# Mutating a helical minibinder against a bacterial PIN domain

The starting design is an 85-residue minibinder that rests its first two helices against a bacterial PIN domain nuclease, part of a toxin-antitoxin system.

Target: MRLLLDTHVLLWWLDGDTRLTGEATEAIATAELAVVSAASCWEIGIKQAIGKLSGPADVEAEIADNGFTPLSISAGHALAAARLPDHHRDPFDRMLIAQGIAEGLTVVTRDPRFAEYGVPLLTT

Starting design: MELEILAIVVILYYSFRSELDREGREELKELFREFLRKYRRLYQAKPRGDGEERIVRAEEEVMEAFREFMEFVEEQLRERRRERR

Modelled complex:
């Protein structure tokens, strides 16, 4: 599978947090491609700066160390995210949805509202 | 082969951790995180084009992490059997 991890799924993987299901853990572990968006890095950085999240200390290093592929935000991604129907208002999630569609990736998430956009999902 | 050890590690982590005290759960978690890290790196190294030496090293790291995980689980099982007496 070619996966795009949402921000919480990435953090749960890094922490060994069992909120990430065993099935999703195995899917991520065996994925042909497991992608982490710059949008998730941005969200993590914001939460750390305002004291809402304590780790990871170096999210880029964690992405590399875990064999994940970083994905930049293009102008096309940004415009597509801005133009999504108004089903979900979180700008970071909207970016992930737009990138999942544009890049042909299956989004790994617990949030079933992503399905309203027709993006392929692996629900955890 | 690698798929089987992944399944074993994941099943044990999700099912056995509840039987450990706080310190045991932390140790199992660290062993689990190290196993997953090594496993992902191997899976990314296997595409044709990586040197065979790198693939072999990555396989050895996964097997070492698997062994450390299993040794901890087996030790904990032996301790629980002694405590049941």
């Amino acid at each position: 599978m070619r996966l795009l991890l949402d921000t919480h799924v990435l953090l749960w993987w890094l922490d060994g947090d069992t909120r990430l299901t065993g099935e999703a853990t195995e899917a991520i572990a065996t994925a042909e491609l497991a992608v982490v968006s710059a949008a998730s890095c941005w969200e993590i950085g914001i939460k750390q700066a305002i004291g809402k999240l304590s780790g990871p200390a170096d999210v880029e290093a964690e992405i590399a160390d875990n064999g994940f592929t970083p994905l930049s935000i293009s102008a096309g991604h940004a415009l597509a995210a801005a133009r999504l129907p108004d089903h979900h208002r979180d700008p970071f999630d909207r970016m992930l949805i737009a990138q999942g569609i544009a890049e042909g990736l299956t989004v790994v998430t617990r949030d079933p509202r992503f399905a309203e956009y027709g993006v392929p999902l692996l629900t955890t | 082969m690698e798929l089987e050890i992944l399944a074993i590690v994941v099943i044990l982590y999700y099912s056995f951790r509840s039987e450990l005290d706080r310190e045991g759960r932390e140790e199992l978690k660290e062993l689990f995180r190290e196993f997953l890290r090594k496993y992902r790196r191997l899976y990314q190294a296997k595409p044709r084009g990586d040197g065979e030496e790198r693939i072999v090293r990555a396989e050895e790291e996964v097997m070492e992490a698997f062994r450390e995980f299993m040794e901890f689980v087996e030790e904990q099982l032996r301790e629980r059997r002694r405590e049941r007496r």

Helix 1 lies along the target's Gly16 to Ala29 stretch. Helix 2 crosses the target's Trp13 and reaches the loops around Ala31 and Gly67. All structures and outcomes here are computed, so every statement about binding is a prediction rather than a measurement.

Mutations are always in the binder. Each variant is made from, and compared with, the best design so far, called the template.

## p.Leu6Phe/p.Tyr14Phe/p.Phe32Met

Q: Leu6 rests on the target's Glu26 and Ala29, Tyr14 hydrogen-bonds to its Thr25 and Leu20 backbone, and Phe32 grazes its Gly16 and Thr25. What follows from Phe, Phe and Met, respectively?

A: Predicted affinity decreases sharply, and no reliable pose emerges. Phe14 lacks tyrosine's hydrogen-bonding hydroxyl, a plausible cause, though the other mutations may contribute.

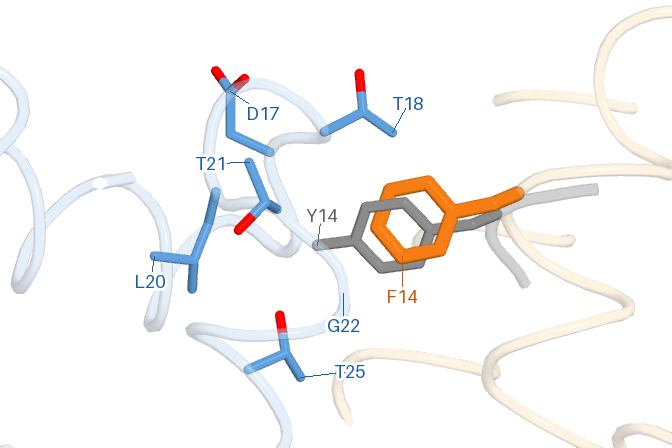
p.Tyr14Phe near the target's Thr18, Leu20 and Thr25, with the old side chain gray, the new one orange and target residues blue. These views use one predicted model apiece and draw its polar contacts as dashes; the text goes by what most predictions agree on, which may be fewer bonds.

## p.Tyr14Gln/p.Phe32Ile

Q: Tyr14 also lies against the target's Thr18 and Leu20 to Gly22. What if it becomes Gln, and the lightly touching Phe32 becomes Ile?

A: This is predicted to diminish binding greatly. Gln14 keeps the hydrogen bond to the target's Leu20 backbone but loses the Thr25 bond and the packing, while Ile32 only skims Gly16. A polar group without the ring seems insufficient.

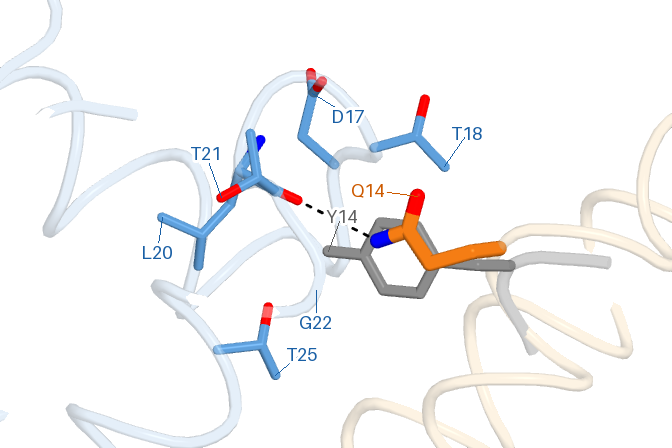
p.Tyr14Gln beside the target's Thr18, Leu20, Gly22 and Thr25.

## p.Leu6Lys/p.Arg40Trp

Q: Arg40 lies against the target's Trp13 and Phe68 and hydrogen-bonds to its backbone at Ile28, Ala31, Asn66 and Gly67. How does Trp fare there, with Lys replacing Leu6 by the target's Ala29?

A: The pair is expected to reduce affinity severely, and the binder cannot be placed with confidence. Arginine can donate hydrogen bonds to several backbone carbonyls at once, which tryptophan cannot. Lys6 also brings charge to a hydrophobic contact.

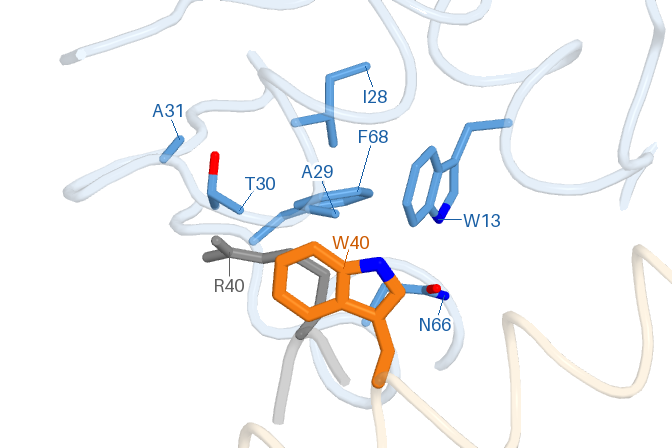
p.Arg40Trp among the target's Trp13, Ile28, Ala31 and Asn66.

## p.Leu3Phe/p.Tyr39Met/p.Arg40Lys

Q: Leu3 brushes the target's Thr30, Tyr39 leans on its Ala29, and Arg40 bonds to its backbone. What do Phe, Met and Lys do in their places?

A: Predicted affinity falls steeply, with no dependable pose. Lysine keeps the charge but lacks arginine's broad, flat hydrogen-bonding head. That may be the cause, although it is not tested alone.

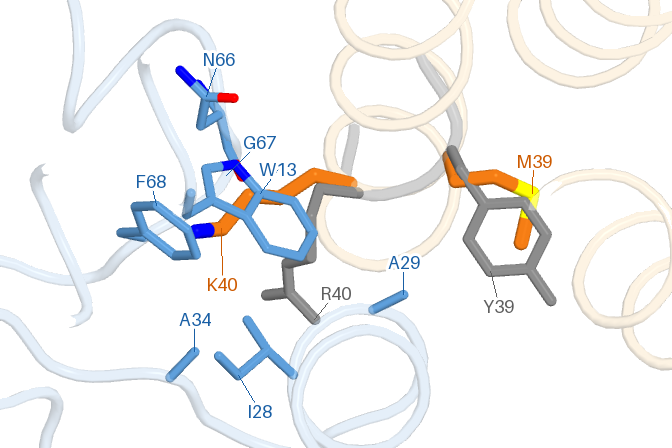
p.Arg40Lys and p.Tyr39Met, overlaid on the template's pose, near the target's Trp13, Ala29 and Asn66.

## p.Arg37Ile/p.Arg40Glu

Q: Arg37 forms a salt bridge with the target's Glu62, and Arg40 ties its loops together. What happens with Ile at 37 and Glu at 40?

A: A large decrease in affinity is predicted, and the docking is uncertain. Isoleucine cannot form a salt bridge, and glutamate would probably repel the carbonyl oxygens that arginine attracts.

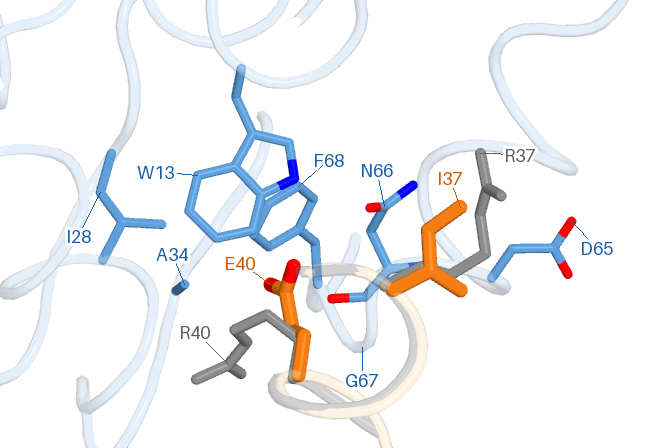
p.Arg40Glu and p.Arg37Ile, overlaid on the template's pose, by the target's Ile28, Asp65 and Asn66.

## p.Leu6Phe/p.Leu36Gln/p.Tyr39Leu

Q: Leu6 and Tyr39 both touch the target's Ala29, while Leu36 sits on its Trp13 and Thr25. How does the design respond to Phe6, Gln36 and Leu39?

A: The variant is predicted to diminish binding. Phe6 adds contact with the target's Thr25, Leu39 keeps Ala29, and Gln36 bonds to the Trp13 backbone but leaves Thr25. The binder's Val10 loses its packing. The new hydrogen bond may not repay the cost of burying a polar group and disturbing helix 1.

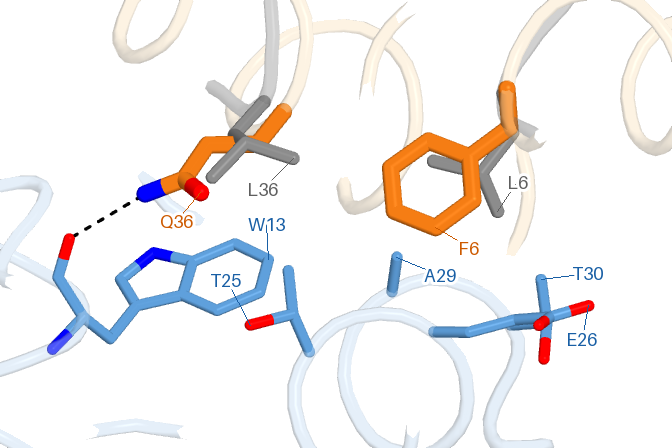
p.Leu6Phe and p.Leu36Gln against the target's Trp13, Thr25, Glu26 and Ala29.

## p.Arg40Trp/p.Gln44Ala

Q: Arg40 and Gln44 both hydrogen-bond to the target's Gly67 backbone. What comes of changing them to Trp and Ala?

A: Affinity is expected to drop heavily, and modelling finds no convincing pose. Trp40 now accompanies this result with different partner mutations, which points toward the loss of arginine.

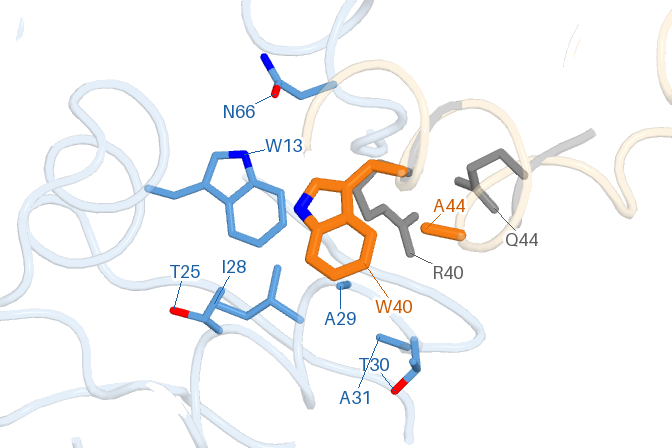
p.Arg40Trp and p.Gln44Ala, overlaid on the template's pose, near the target's Trp13, Ala31 and Asn66.

## p.Tyr13Leu/p.Tyr14Asn/p.Leu36Val

Q: Tyr13 bonds to the target's Gly16 backbone, Tyr14 to its Leu20 and Thr25, and Leu36 covers its Trp13. What is the effect of Leu, Asn and Val here?

A: Together they are predicted to diminish binding drastically, leaving the pose unresolved. All are smaller than the originals, so the interface probably loses packing as well as the tyrosines' hydrogen bonds.

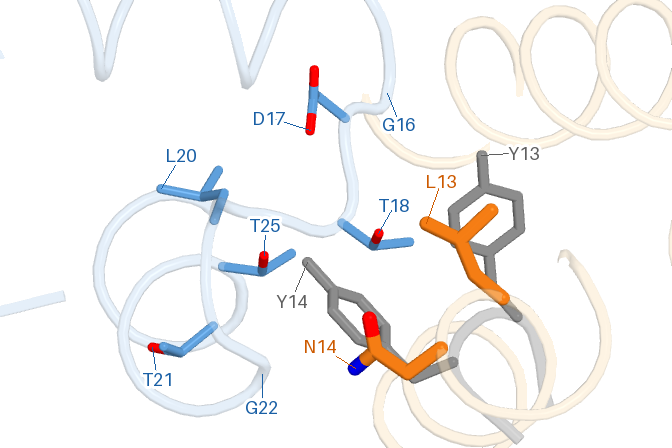
p.Tyr14Asn and p.Tyr13Leu along the target's Gly16, Thr18, Leu20 and Thr25.

## p.Lys29Glu/p.Gln44Tyr

Q: Lys29 hovers by the target's Asp15 and Gly16, and Gln44 bonds to its Gly67. What if they become Glu and Tyr?

A: Predicted affinity decreases. Tyr44 finds no lasting contact, and the binder's Arg17 leaves the target's Thr18. Glu29 puts negative charge near the target's Asp15, so repulsion may add to the loss of the Gly67 contact.

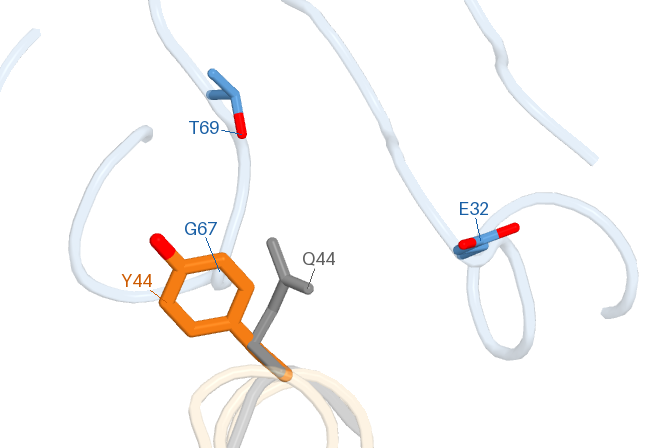
p.Gln44Tyr near the target's Glu32, Gly67 and Thr69.

## p.Phe32Leu/p.Arg40Leu/p.Gln44Asn

Q: Phe32 grazes the target's Gly16, while Arg40 and Gln44 hold its Gly67 loop. How do Leu32, Leu40 and Asn44 compare?

A: They are expected to reduce affinity greatly, and no trustworthy pose is found. Leucine's side chain cannot hydrogen-bond, so it would likely leave the target backbone around binder position 40 without partners.

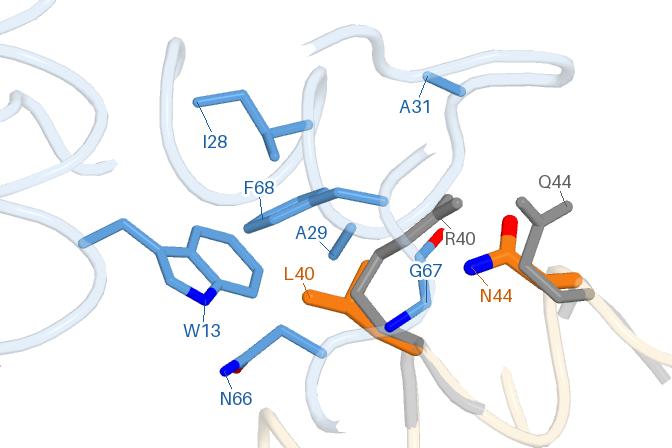
p.Arg40Leu and p.Gln44Asn, overlaid on the template's pose, beside the target's Ile28, Ala31 and Gly67.

## p.Ala7Arg/p.Leu42Tyr/p.Tyr43Val

Q: Ala7 just reaches the target's Glu26, Leu42 has no lasting contact, and Tyr43 bonds to the target's Thr30 backbone. What results from Arg7, Tyr42 and Val43?

A: The combination is predicted to boost binding and becomes the template. Arg7 forms a salt bridge with the target's Glu26, Tyr42 stays off the target, and Val43 only skims Ala29 to Ala31. The new charge pair is the likeliest reason, though it is not isolated.

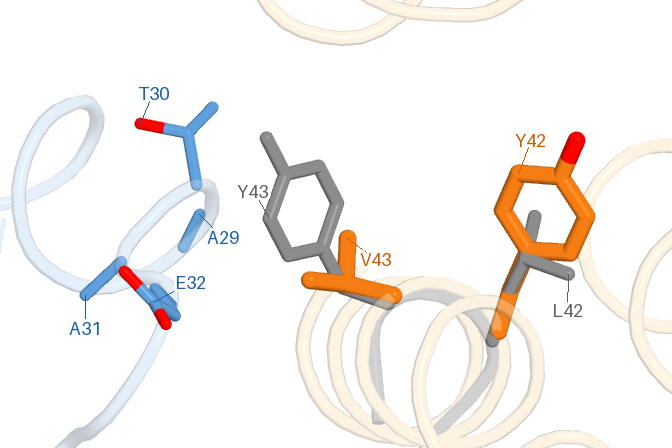
p.Tyr43Val and p.Leu42Tyr near the target's Ala29, Thr30 and Ala31.

## p.Arg7Thr/p.Arg40Lys

Q: Arg7 now pairs with the target's Glu26, and Arg40 still bonds to its backbone. What happens with Thr and Lys instead?

A: Predicted affinity decreases dramatically, and the binder's placement is unclear. Thr7 cannot make the salt bridge, but the starting design docks without it, so Lys40 is the stronger suspect.

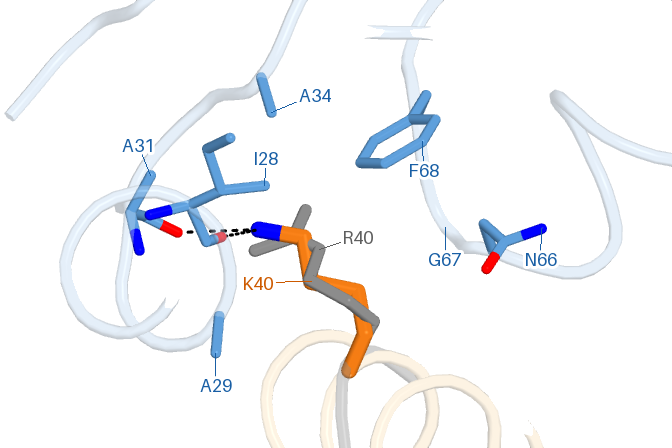
p.Arg40Lys among the target's Ile28, Ala31, Asn66 and Gly67.

## p.Ile5Met/p.Pro47Val

Q: Neither Ile5 nor Pro47 touches the target consistently. What do Met and Val change?

A: They are expected to enhance affinity and are carried into the template. Met5 stays off the target, while Val47 meets its Glu32. The binder's Phe32 settles onto the target's Gly16, and Arg40 gains packing with Gly67 and Phe68 but loses its Asn66 hydrogen bond. Removing proline may steady the end of helix 2, though Met5 could also contribute.

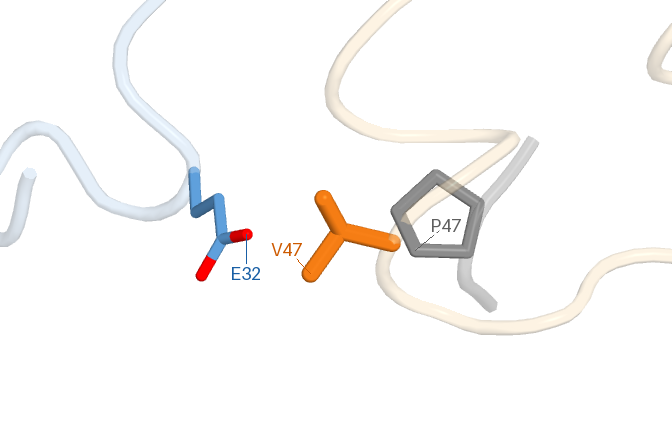
p.Pro47Val next to the target's Glu32.

## p.Arg7Gln/p.Val10Arg/p.Arg33Pro

Q: Arg7 pairs with the target's Glu26, Val10 sits on its Gly22 and Glu26, and Arg33 bonds to its Leu14 backbone. How do Gln7, Arg10 and Pro33 fare?

A: This set is predicted to diminish binding severely, with no credible pose. Gln7 gives up the charge pair, Arg10 may crowd a tight spot, and proline is likely to disrupt helix 2. Their shares cannot be separated.

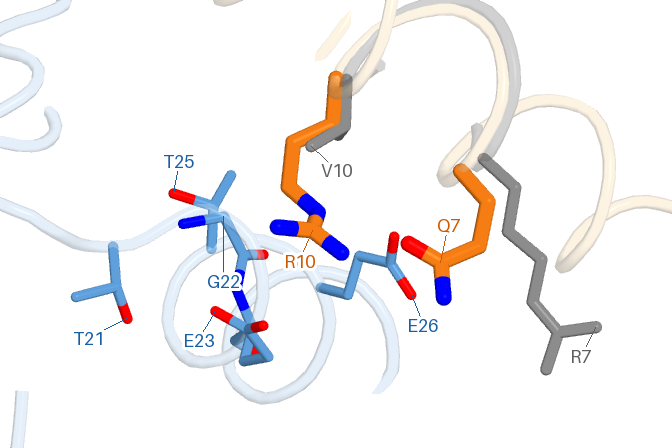
p.Val10Arg and p.Arg7Gln, overlaid on the template's pose, by the target's Gly22, Thr25 and Glu26.

## p.Val10Ile/p.Arg17His

Q: Val10 touches the target's Gly22 and Glu26, and Arg17 its Thr18. What follows when they become Ile and His?

A: Predicted affinity is essentially unchanged, so the template stays. Ile10 additionally reaches the target's Thr25, while His17 loses Thr18. The effects may cancel, or both may be small.

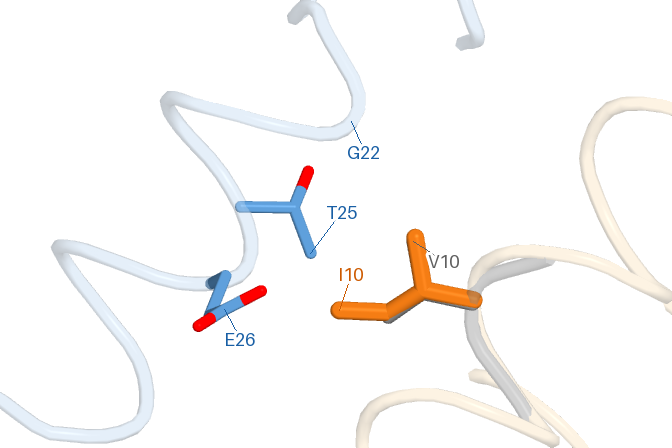
p.Val10Ile against the target's Gly22, Thr25 and Glu26.

## p.Val10Ile/p.Glu61Ala/p.Val73Gly

Q: Glu61 and Val73, in helix 3, make no steady target contact. What if they become Ala and Gly, with Ile replacing Val10 over the target's Gly22?

A: Binding is predicted to stay about level. Ile10 again reaches the target's Thr25, and the helix 3 positions remain off the interface, which probably explains their tolerance.

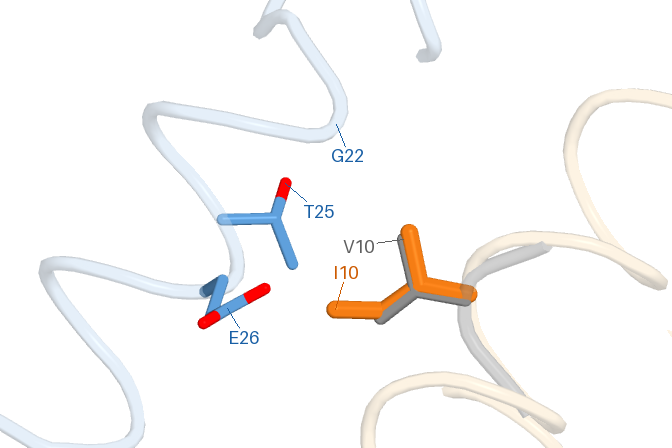
p.Val10Ile beside the target's Gly22, Thr25 and Glu26.

## p.Phe16Leu/p.Gln44Val

Q: Phe16 has no regular target contact, whereas Gln44 bonds to the target's Gly67 backbone. What do Leu16 and Val44 bring?

A: Expected affinity holds steady. Leu16 stays clear of the target, and Val44 still touches Gly67 without the hydrogen bond. Arg40 regains its bond to the target's Asn66 while shedding some packing, which may compensate.

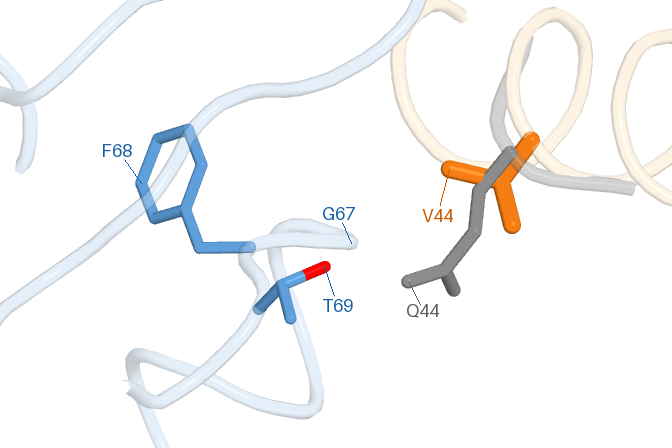
p.Gln44Val by the target's Gly67, Phe68 and Thr69.

## p.Val10Ile/p.Glu61Ala

Q: What happens when Val10, on the target's Gly22 and Glu26, becomes Ile and the noncontacting Glu61 becomes Ala, with Val73 retained?

A: No real shift in affinity is predicted. Ile10 reaches the target's Thr25, and Ala61 makes no contact. Isoleucine's extra carbon apparently fits but adds little.

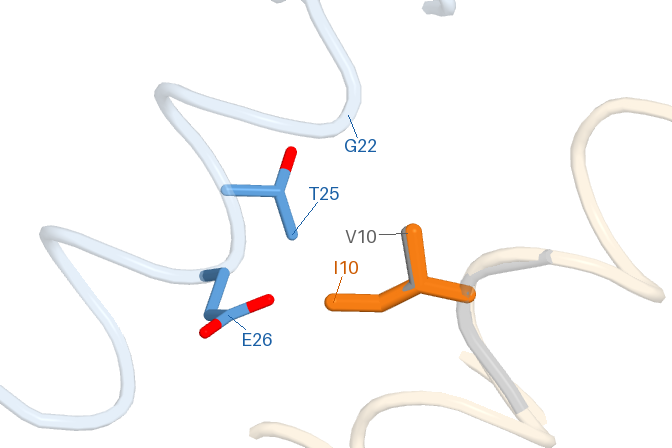
p.Val10Ile facing the target's Gly22, Thr25 and Glu26.

## p.Val10Ile/p.Gln44Val

Q: Val10 lies over the target's Gly22, and Gln44 bonds to its Gly67. How do Ile10 and Val44 behave together?

A: Predicted affinity again matches the template, which is kept. Ile10 adds the target's Thr25, Val44 rests on Gly67, and the binder's Arg40 and Arg41 gain backbone bonds to the target's Asn66 and Asp65. Arg40 loses some packing, so the contacts seem to be traded with no net benefit.

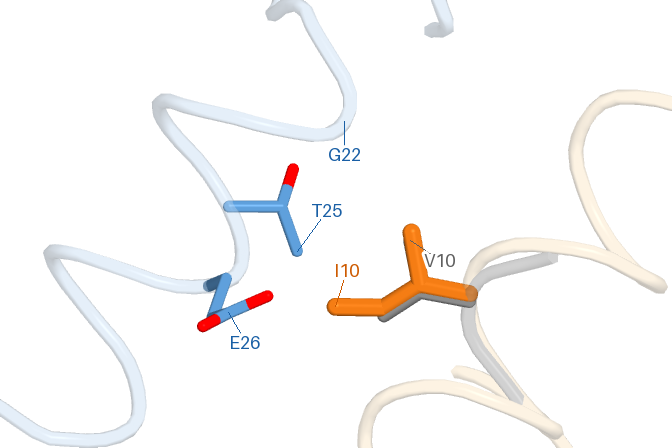
p.Val10Ile alongside the target's Gly22, Thr25 and Glu26.

## The final design

The best design carries p.Ile5Met/p.Ala7Arg/p.Leu42Tyr/p.Tyr43Val/p.Pro47Val. Its interface is modelled with confidence, and its predicted affinity is far higher than that of the starting design.

Final design: MELEMLRIVVILYYSFRSELDREGREELKELFREFLRKYRRYVQAKVRGDGEERIVRAEEEVMEAFREFMEFVEEQLRERRRERR

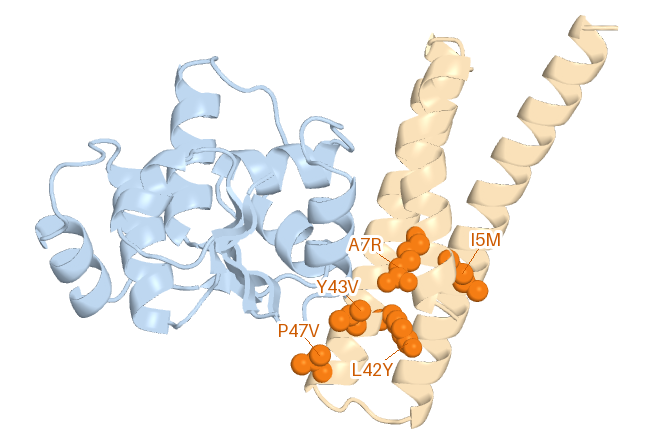
The final complex, with the target pale blue, the binder pale orange and side chains that differ from the start as orange spheres.

## What this target wants from a binder

The predictions favor arginine at binder position 40, lying against the target's Trp13 and Phe68 and hydrogen-bonding to the backbone around Ile28 to Ala31 and Gly67. They also favor tyrosine at 14, which combines ring packing with bonds to the target's Leu20 and Thr25. Every variant replacing either has much lower predicted affinity, though each carries other mutations too.

Around these anchors, the models favor hydrophobic Leu6 and Leu36, Val or Ile at 10, and backbone hydrogen bonds from Tyr13 and Arg33. At the edges, Arg7 opposite the target's Glu26 and Val47 by its Glu32 belong to the variants with predicted gains. Position 44 accepts Gln or Val, both of which touch the target's Gly67.

The predictions argue against substitutes at 14 and 40, even ones as similar as Phe and Lys. More tentatively, they disfavor proline within helix 2, polar or charged residues at 6, 10 and 36, tyrosine at 44, and negative charge near the target's Asp15.